Biochemist: The target is a DUF2124 domain-containing protein from Hadesarchaea archaeon.

Target sequence: MPPEGKGVAGMVRAFREVMEELGPGKRVLFLGSEGTCLPFAELLAYACRGLGNSFYFCPGVRIERTVELRWRRGYGFQTGRRVRPGRVDAVVVMGGLALPGSGVGVEEVKGLLPLLLGEGGKVLGFSFMGILERKGWERELGFDRLLDVGLDRVRVR

Starting minibinder: QKISPQNLKLIAAAGFPDVEEGIKLLEEVGFSKEELKEIYKAASKGDISNPAVQKFKSKLLSGSSSELSAEEKIVIFRKALRALKGFLKKIF

Structural biologist: All the structures and binding effects we discuss are computed predictions, with no laboratory measurement behind them.

Biochemist: What does Ala12→Leu/Pro17→Ser do to the starting binder?

Structural biologist: It is predicted to impair binding severely. Ala12, in the binder's first helix, rests against target Met129, whereas leucine finds no stable partner. In the following loop, Ser17 only grazes target Leu99, which proline lay against. The binder shifts, and its Leu8 loses several contacts. The start remains the running best.

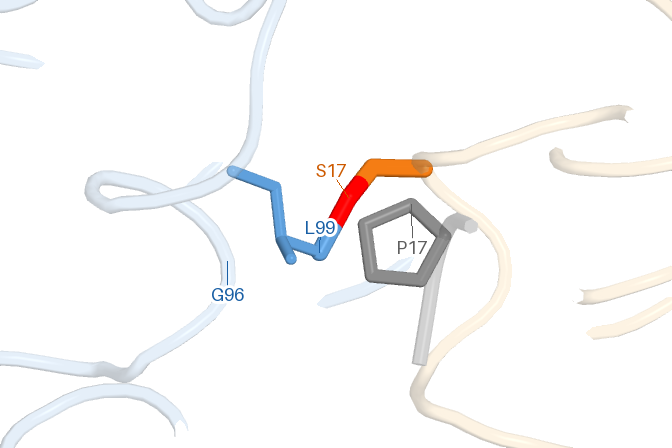
Pro17→Ser near target Gly96 and Leu99, with the old side chain gray, the new one orange and target residues blue. Only one of the repeated predictions is pictured each time, with dashes for its possible hydrogen bonds; the text follows the consensus of the predictions, so the two can differ.

Biochemist: How about Val75→Ser/Ile76→Phe/Phe87→Gln, all in the binder's fifth helix?

Structural biologist: Computed binding drops sharply, and the binder cannot be placed reliably. Originally, Val75 meets target Tyr46, Ile76 meets target Val8 and Leu43, and Phe87 only brushes the target. A polar serine and a bulky phenylalanine may both fit this hydrophobic patch poorly.

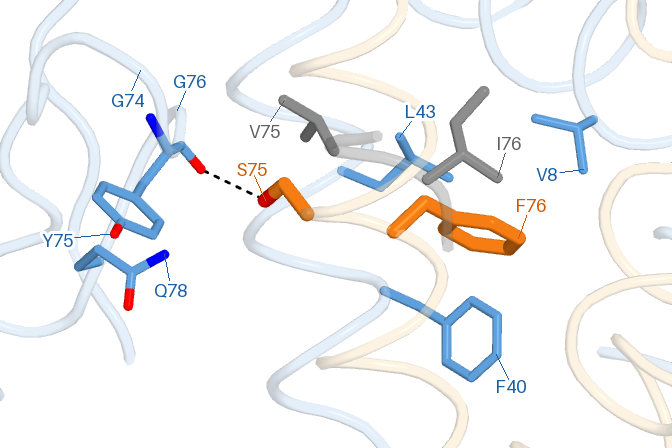
Ile76→Phe and Val75→Ser, with target Val8, Phe40, Leu43 and Tyr75.

Biochemist: And Glu71→Lys/Arg82→Asn in that helix?

Structural biologist: The predicted effect is negative. Binder position 71 skims target Tyr46 with either residue. Asn82 still touches target Pro39, but being short and neutral, it cannot keep arginine's salt bridge to target Glu42. That is the likeliest cost, although the edits aren't tested separately.

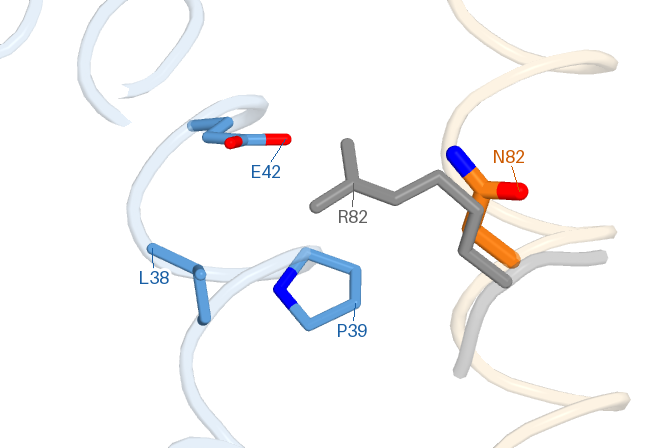
Arg82→Asn beside target Leu38, Pro39 and Glu42.

Biochemist: What comes of Leu60→Phe/Glu71→Leu/Arg78→Gln?

Structural biologist: That variant is predicted to be very harmful, leaving no dependable model of the complex. The binder's Leu60, in helix four, and Glu71 hardly reach the target. Its Arg78, however, lies against target Tyr75 and hydrogen-bonds to the backbone of target Gly74, and glutamine may be too short for that.

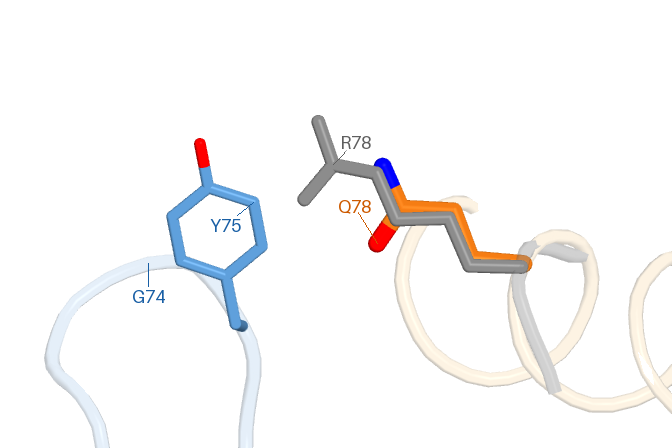
Arg78→Gln near target Gly74 and Tyr75.

Biochemist: Back toward the binder's N-terminus, what about Asn7→Phe/Pro17→Lys?

Structural biologist: Computed binding goes down a long way. Phe7 makes fuller contact with target Val8 than asparagine did, and Lys17 keeps proline's contact with target Leu99. Elsewhere, binder Leu25 leaves target Leu151 and binder Lys79 leaves target Pro39, but the local contacts don't explain so large a fall.

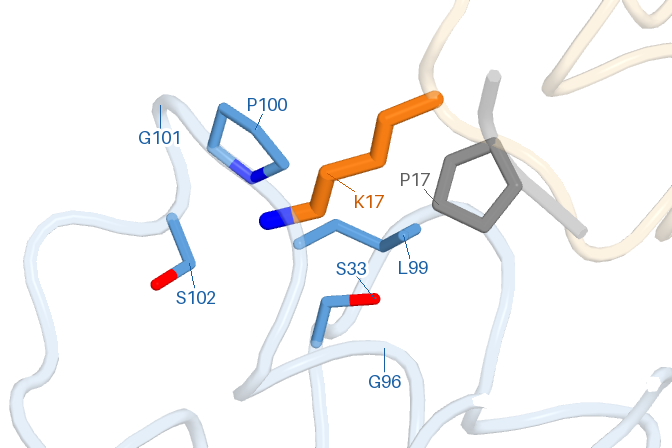
Pro17→Lys among target Ser33, Gly96, Leu99 and Pro100.

Biochemist: How does Ala12→Leu/Ser64→Pro fare?

Structural biologist: The predicted effect is strongly negative. Binder loop position 64 stays marginal, near target Ala9. Leu12 again gives up alanine's contact with target Met129, and binder Leu8 comes away from target Leu151, Asp152 and Arg153. Since both variants with Leu12 do badly, I suspect this helix needs a small residue there to sit properly.

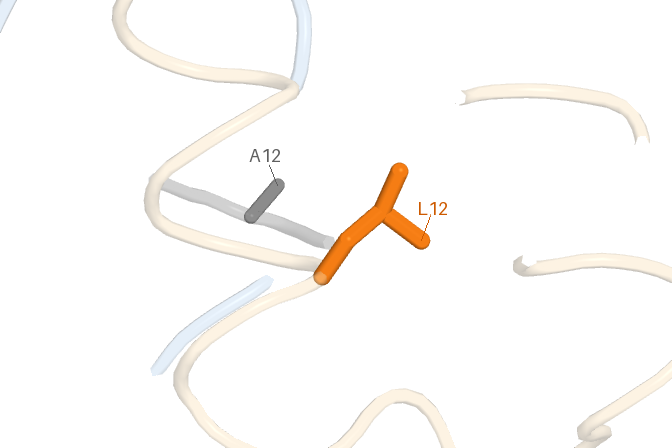
Ala12→Leu, with the old binder laid onto the new pose and no target residue near enough to draw.

Biochemist: What happens with Glu21→Asp/Glu67→Lys/Val75→Ala?

Structural biologist: It is predicted to impair binding greatly, and no trustworthy pose emerges. In the running best, binder Glu21 just grazes target Met129, Glu67 touches target Ala9 from a loop, and Val75 leans on target Tyr46. Alanine offers that ring less surface, while lysine reverses a charge, so either could contribute.

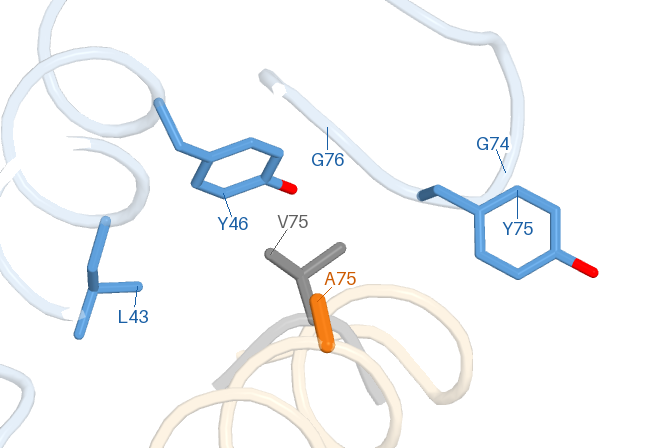
Val75→Ala with target Leu43, Tyr46 and Tyr75.

Biochemist: And Leu60→Lys/Arg78→Ala?

Structural biologist: Computed binding falls steeply, again without a credible placement. Alanine at binder position 78 has no side-chain donor for the backbone of target Gly74, and little surface for target Tyr75. Leu60 only skims target Val8, but a charge there might disturb the binder's own fold.

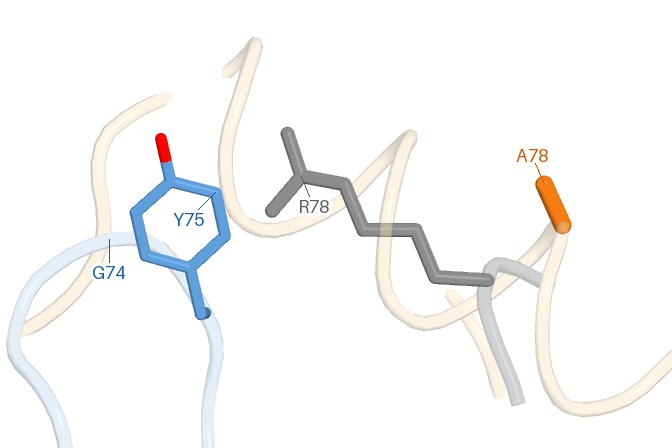
Arg78→Ala beside target Gly74 and Tyr75.

Biochemist: What about Ile11→Gln/Leu60→Ile?

Structural biologist: The pair is predicted to be highly harmful, and the binding position becomes uncertain. Binder Ile11 nestles among target Val8, Phe40 and Phe128, where a polar amide would probably lack hydrogen-bond partners. Isoleucine at 60 looks milder, yet every variant that replaces Leu60 does badly, so I can't clear it.

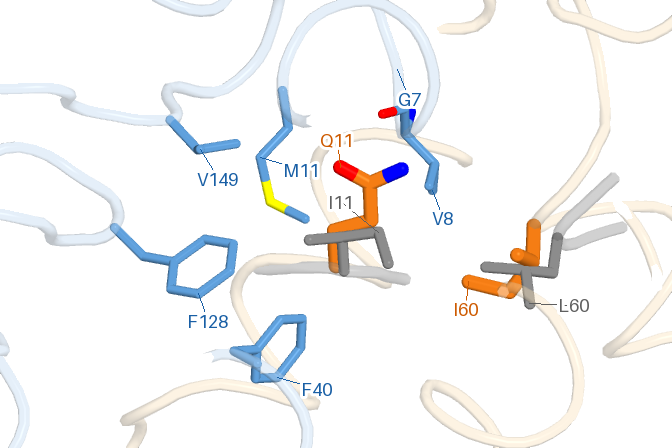
Ile11→Gln and Leu60→Ile, with target Val8, Met11, Phe40 and Phe128.

Biochemist: What does Pro17→Ile/Gly86→Ser do?

Structural biologist: It is predicted to improve binding, and this variant becomes the running best. Binder position 17 trades target Leu99 for Met129, a suitably hydrophobic partner for isoleucine. In helix five, Gly86 hardly touched target Gly35 and Thr36, while serine sits against both and hydrogen-bonds to the Gly35 backbone. Binder Ser4 and Asn7 also gain hydrogen bonds to the backbones of target Leu151 and Gly7, respectively, though binder Leu8 loses contacts. Neither edit can take the credit alone.

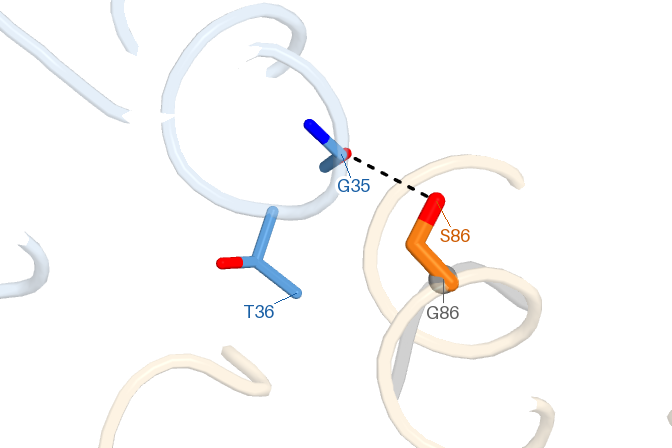
Gly86→Ser beside target Gly35 and Thr36.

Biochemist: With those two carried forward, what about Ser4→Arg/Leu8→Met/Phe16→Asp?

Structural biologist: Computed binding is about unchanged, so the running best stays. Binder Arg4 loses serine's backbone hydrogen bond to target Leu151, while Met8 settles against target Gly7, Leu151 and Arg153. In the running best, the binder's loop residue Phe16 sits among target Thr36, Cys37, Phe40, Phe126 and Phe128. Aspartate gives up the aromatic contacts but hydrogen-bonds to target Ser33, Thr36 and the Cys37 backbone. Gains and losses may cancel.

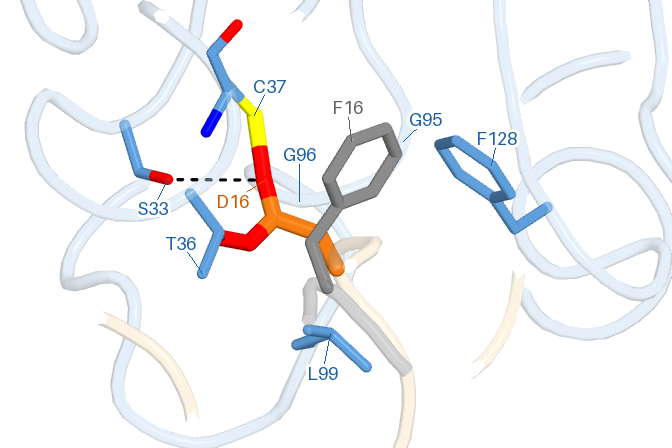
Phe16→Asp among target Ser33, Thr36, Cys37 and Gly96.

Biochemist: And Ser4→Arg/Leu61→Phe?

Structural biologist: That is predicted to be harmless, but no advance on the running best. Binder position 61 has no lasting target contact either way. Arg4 again lets go of target Leu151 and Asp152, and binder Asn7 loses backbone partners, while binder Leu8 regains target Gly7 and Leu151. This end of the binder seems to have alternative ways of holding on.

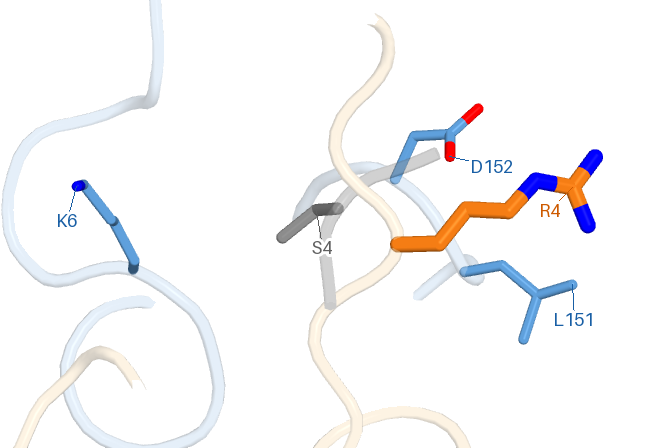
Ser4→Arg near target Lys6, Leu151 and Asp152.

Biochemist: How does Lys2→Glu/Leu10→Gln/Arg78→Phe turn out?

Structural biologist: The predicted effect is negative, and large. Binder Lys2 had only a faint contact to lose. In the running best, binder Leu10 occupies a hydrophobic site including target Val8, Met11, Phe40 and Phe128; glutamine leaves it to hydrogen-bond with the backbone of target Gly150 and Leu151. Binder Phe78 keeps neither of arginine's contacts with target Gly74 and Tyr75. The new polar bonds apparently don't make up for these losses.

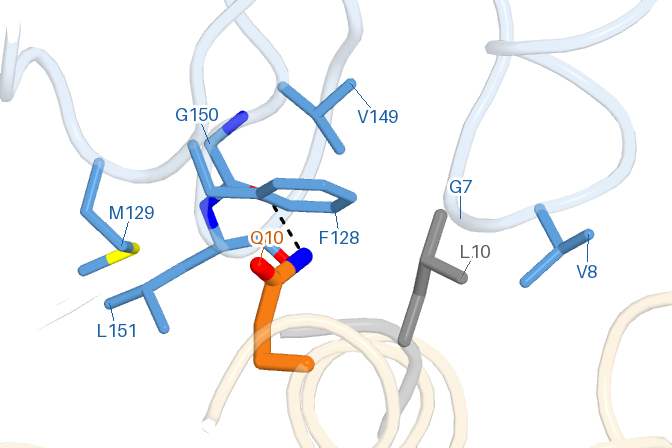
Leu10→Gln with target Val8, Phe128, Gly150 and Leu151.

Biochemist: What about Ser4→Arg/Phe16→Asp as a pair?

Structural biologist: The predicted effect is roughly neutral, and nothing is carried forward. Here binder Arg4 forms a salt bridge with target Asp152, replacing serine's backbone bond. Binder Asp16 exchanges the aromatic contacts for hydrogen bonds to target Thr36 and the Gly96 backbone. The outcome resembles that with Met8 included, suggesting methionine matters little.

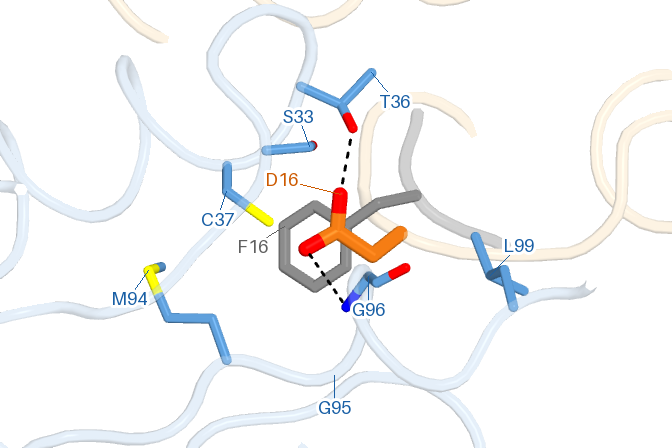
Phe16→Asp near target Thr36, Cys37 and Gly96.

Biochemist: What follows from Ala13→Glu/Glu67→Gln?

Structural biologist: Computed binding goes down substantially. Binder Ala13 lightly touches target Phe40, while glutamate there has no stable contact. In the running best, binder Glu67 touches target Ala9 and forms a salt bridge with target Arg13; glutamine keeps only a hydrogen bond to that arginine. The binder also shifts. Both the lost charge pair and a new charge near a hydrophobic surface are plausible causes.

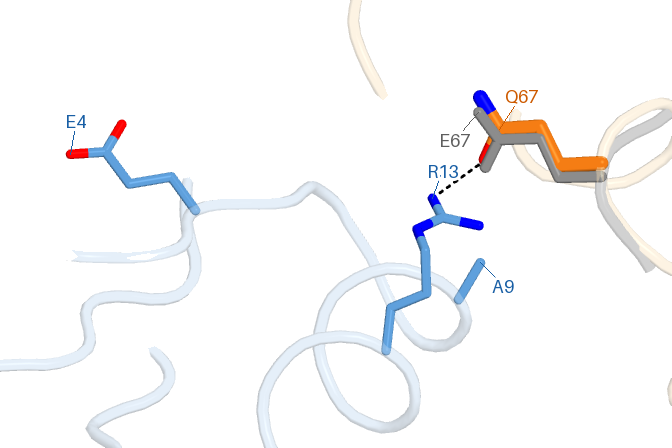
Glu67→Gln with target Glu4, Ala9 and Arg13.

Biochemist: And Leu8→His/Phe16→Tyr/Lys79→Ala?

Structural biologist: They are predicted to be very harmful together. Binder His8 gains hydrogen bonds to the target backbone around Gly7 and Leu151, but Tyr16 leaves phenylalanine's site for target Met129 and Arg134. Ala79 retains only target Pro39, losing lysine's salt bridge to target Glu42, its contact with Leu43, and its hydrogen bonds to the Tyr75 and Phe77 backbones. I suspect that loss most, though no variant isolates it.

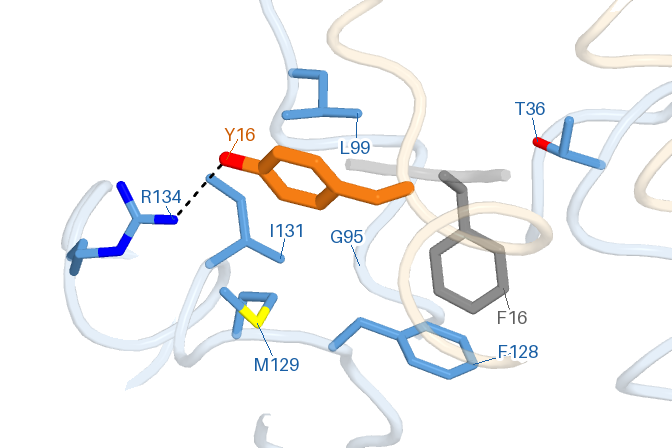
Phe16→Tyr with target Phe128, Met129, Ile131 and Arg134.

Biochemist: What does Phe16→Asp/Ser62→Ala/Phe87→Glu give?

Structural biologist: This variant is predicted to be helpful and takes over as the running best. Binder Asp16 now lies against target Gly95, Phe128 and Ile131, hydrogen-bonding to the backbones of Gly96 and Phe128. Backbone amides are good partners for a carboxylate. Binder Glu87 makes fuller contact with target Thr36 than phenylalanine did, and position 62 has no steady contact before or after. Asp16 also appears in neutral variants, so the gain belongs to the combination.

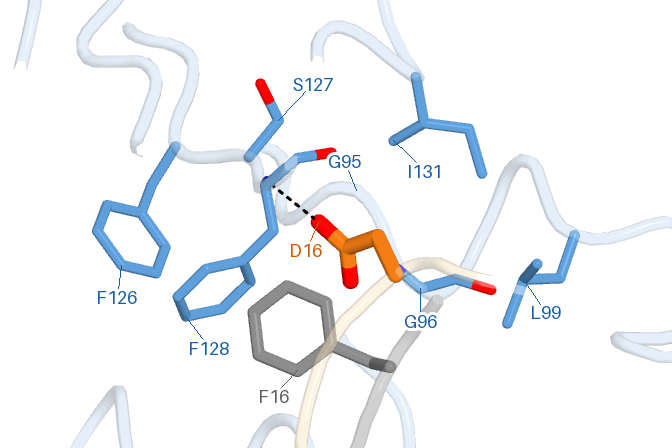
Phe16→Asp among target Gly95, Gly96, Phe128 and Ile131.

Biochemist: Which design is best overall?

Structural biologist: That one, carrying Phe16→Asp/Pro17→Ile/Ser62→Ala/Gly86→Ser/Phe87→Glu. It is predicted to bind far better than the start, with a confidently modelled interface.

Final sequence: QKISPQNLKLIAAAGDIDVEEGIKLLEEVGFSKEELKEIYKAASKGDISNPAVQKFKSKLLAGSSSELSAEEKIVIFRKALRALKSELKKIF

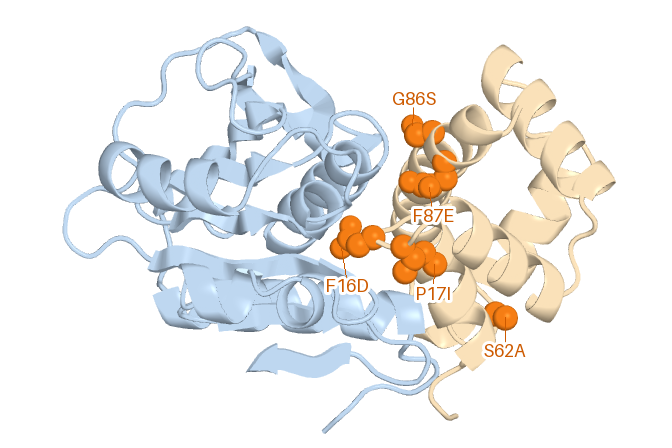
The final complex, with the target pale blue, the binder pale orange and side chains that differ from the start as orange spheres.

Biochemist: So what does this target want from a binder?

Structural biologist: The predictions favor two helices with hydrophobic contacts, supported by well-placed polar groups, although every edit is judged in company. On the binder's first helix, they favor Leu10 and Ile11 for the patch around target Val8, Phe40 and Phe128, with small alanines at 12 and 13. In the next loop, Ile17 suits target Met129, and position 16 accepts phenylalanine or an aspartate that finds hydrogen bonds.

On helix five, they favor Val75 and Ile76 against target Tyr46, Val8 and Leu43, Arg78 beside target Tyr75, and Lys79 and Arg82 paired with target Glu42. Ser86 and Glu87 fit beside target Gly35 and Thr36. Binder position 4 tolerates arginine, while Leu60 and Glu67 are safer left alone. The predictions argue against enlarging the binder's small helix-one residues, putting polar groups into its hydrophobic contacts, or stripping away the basic side chains of helix five.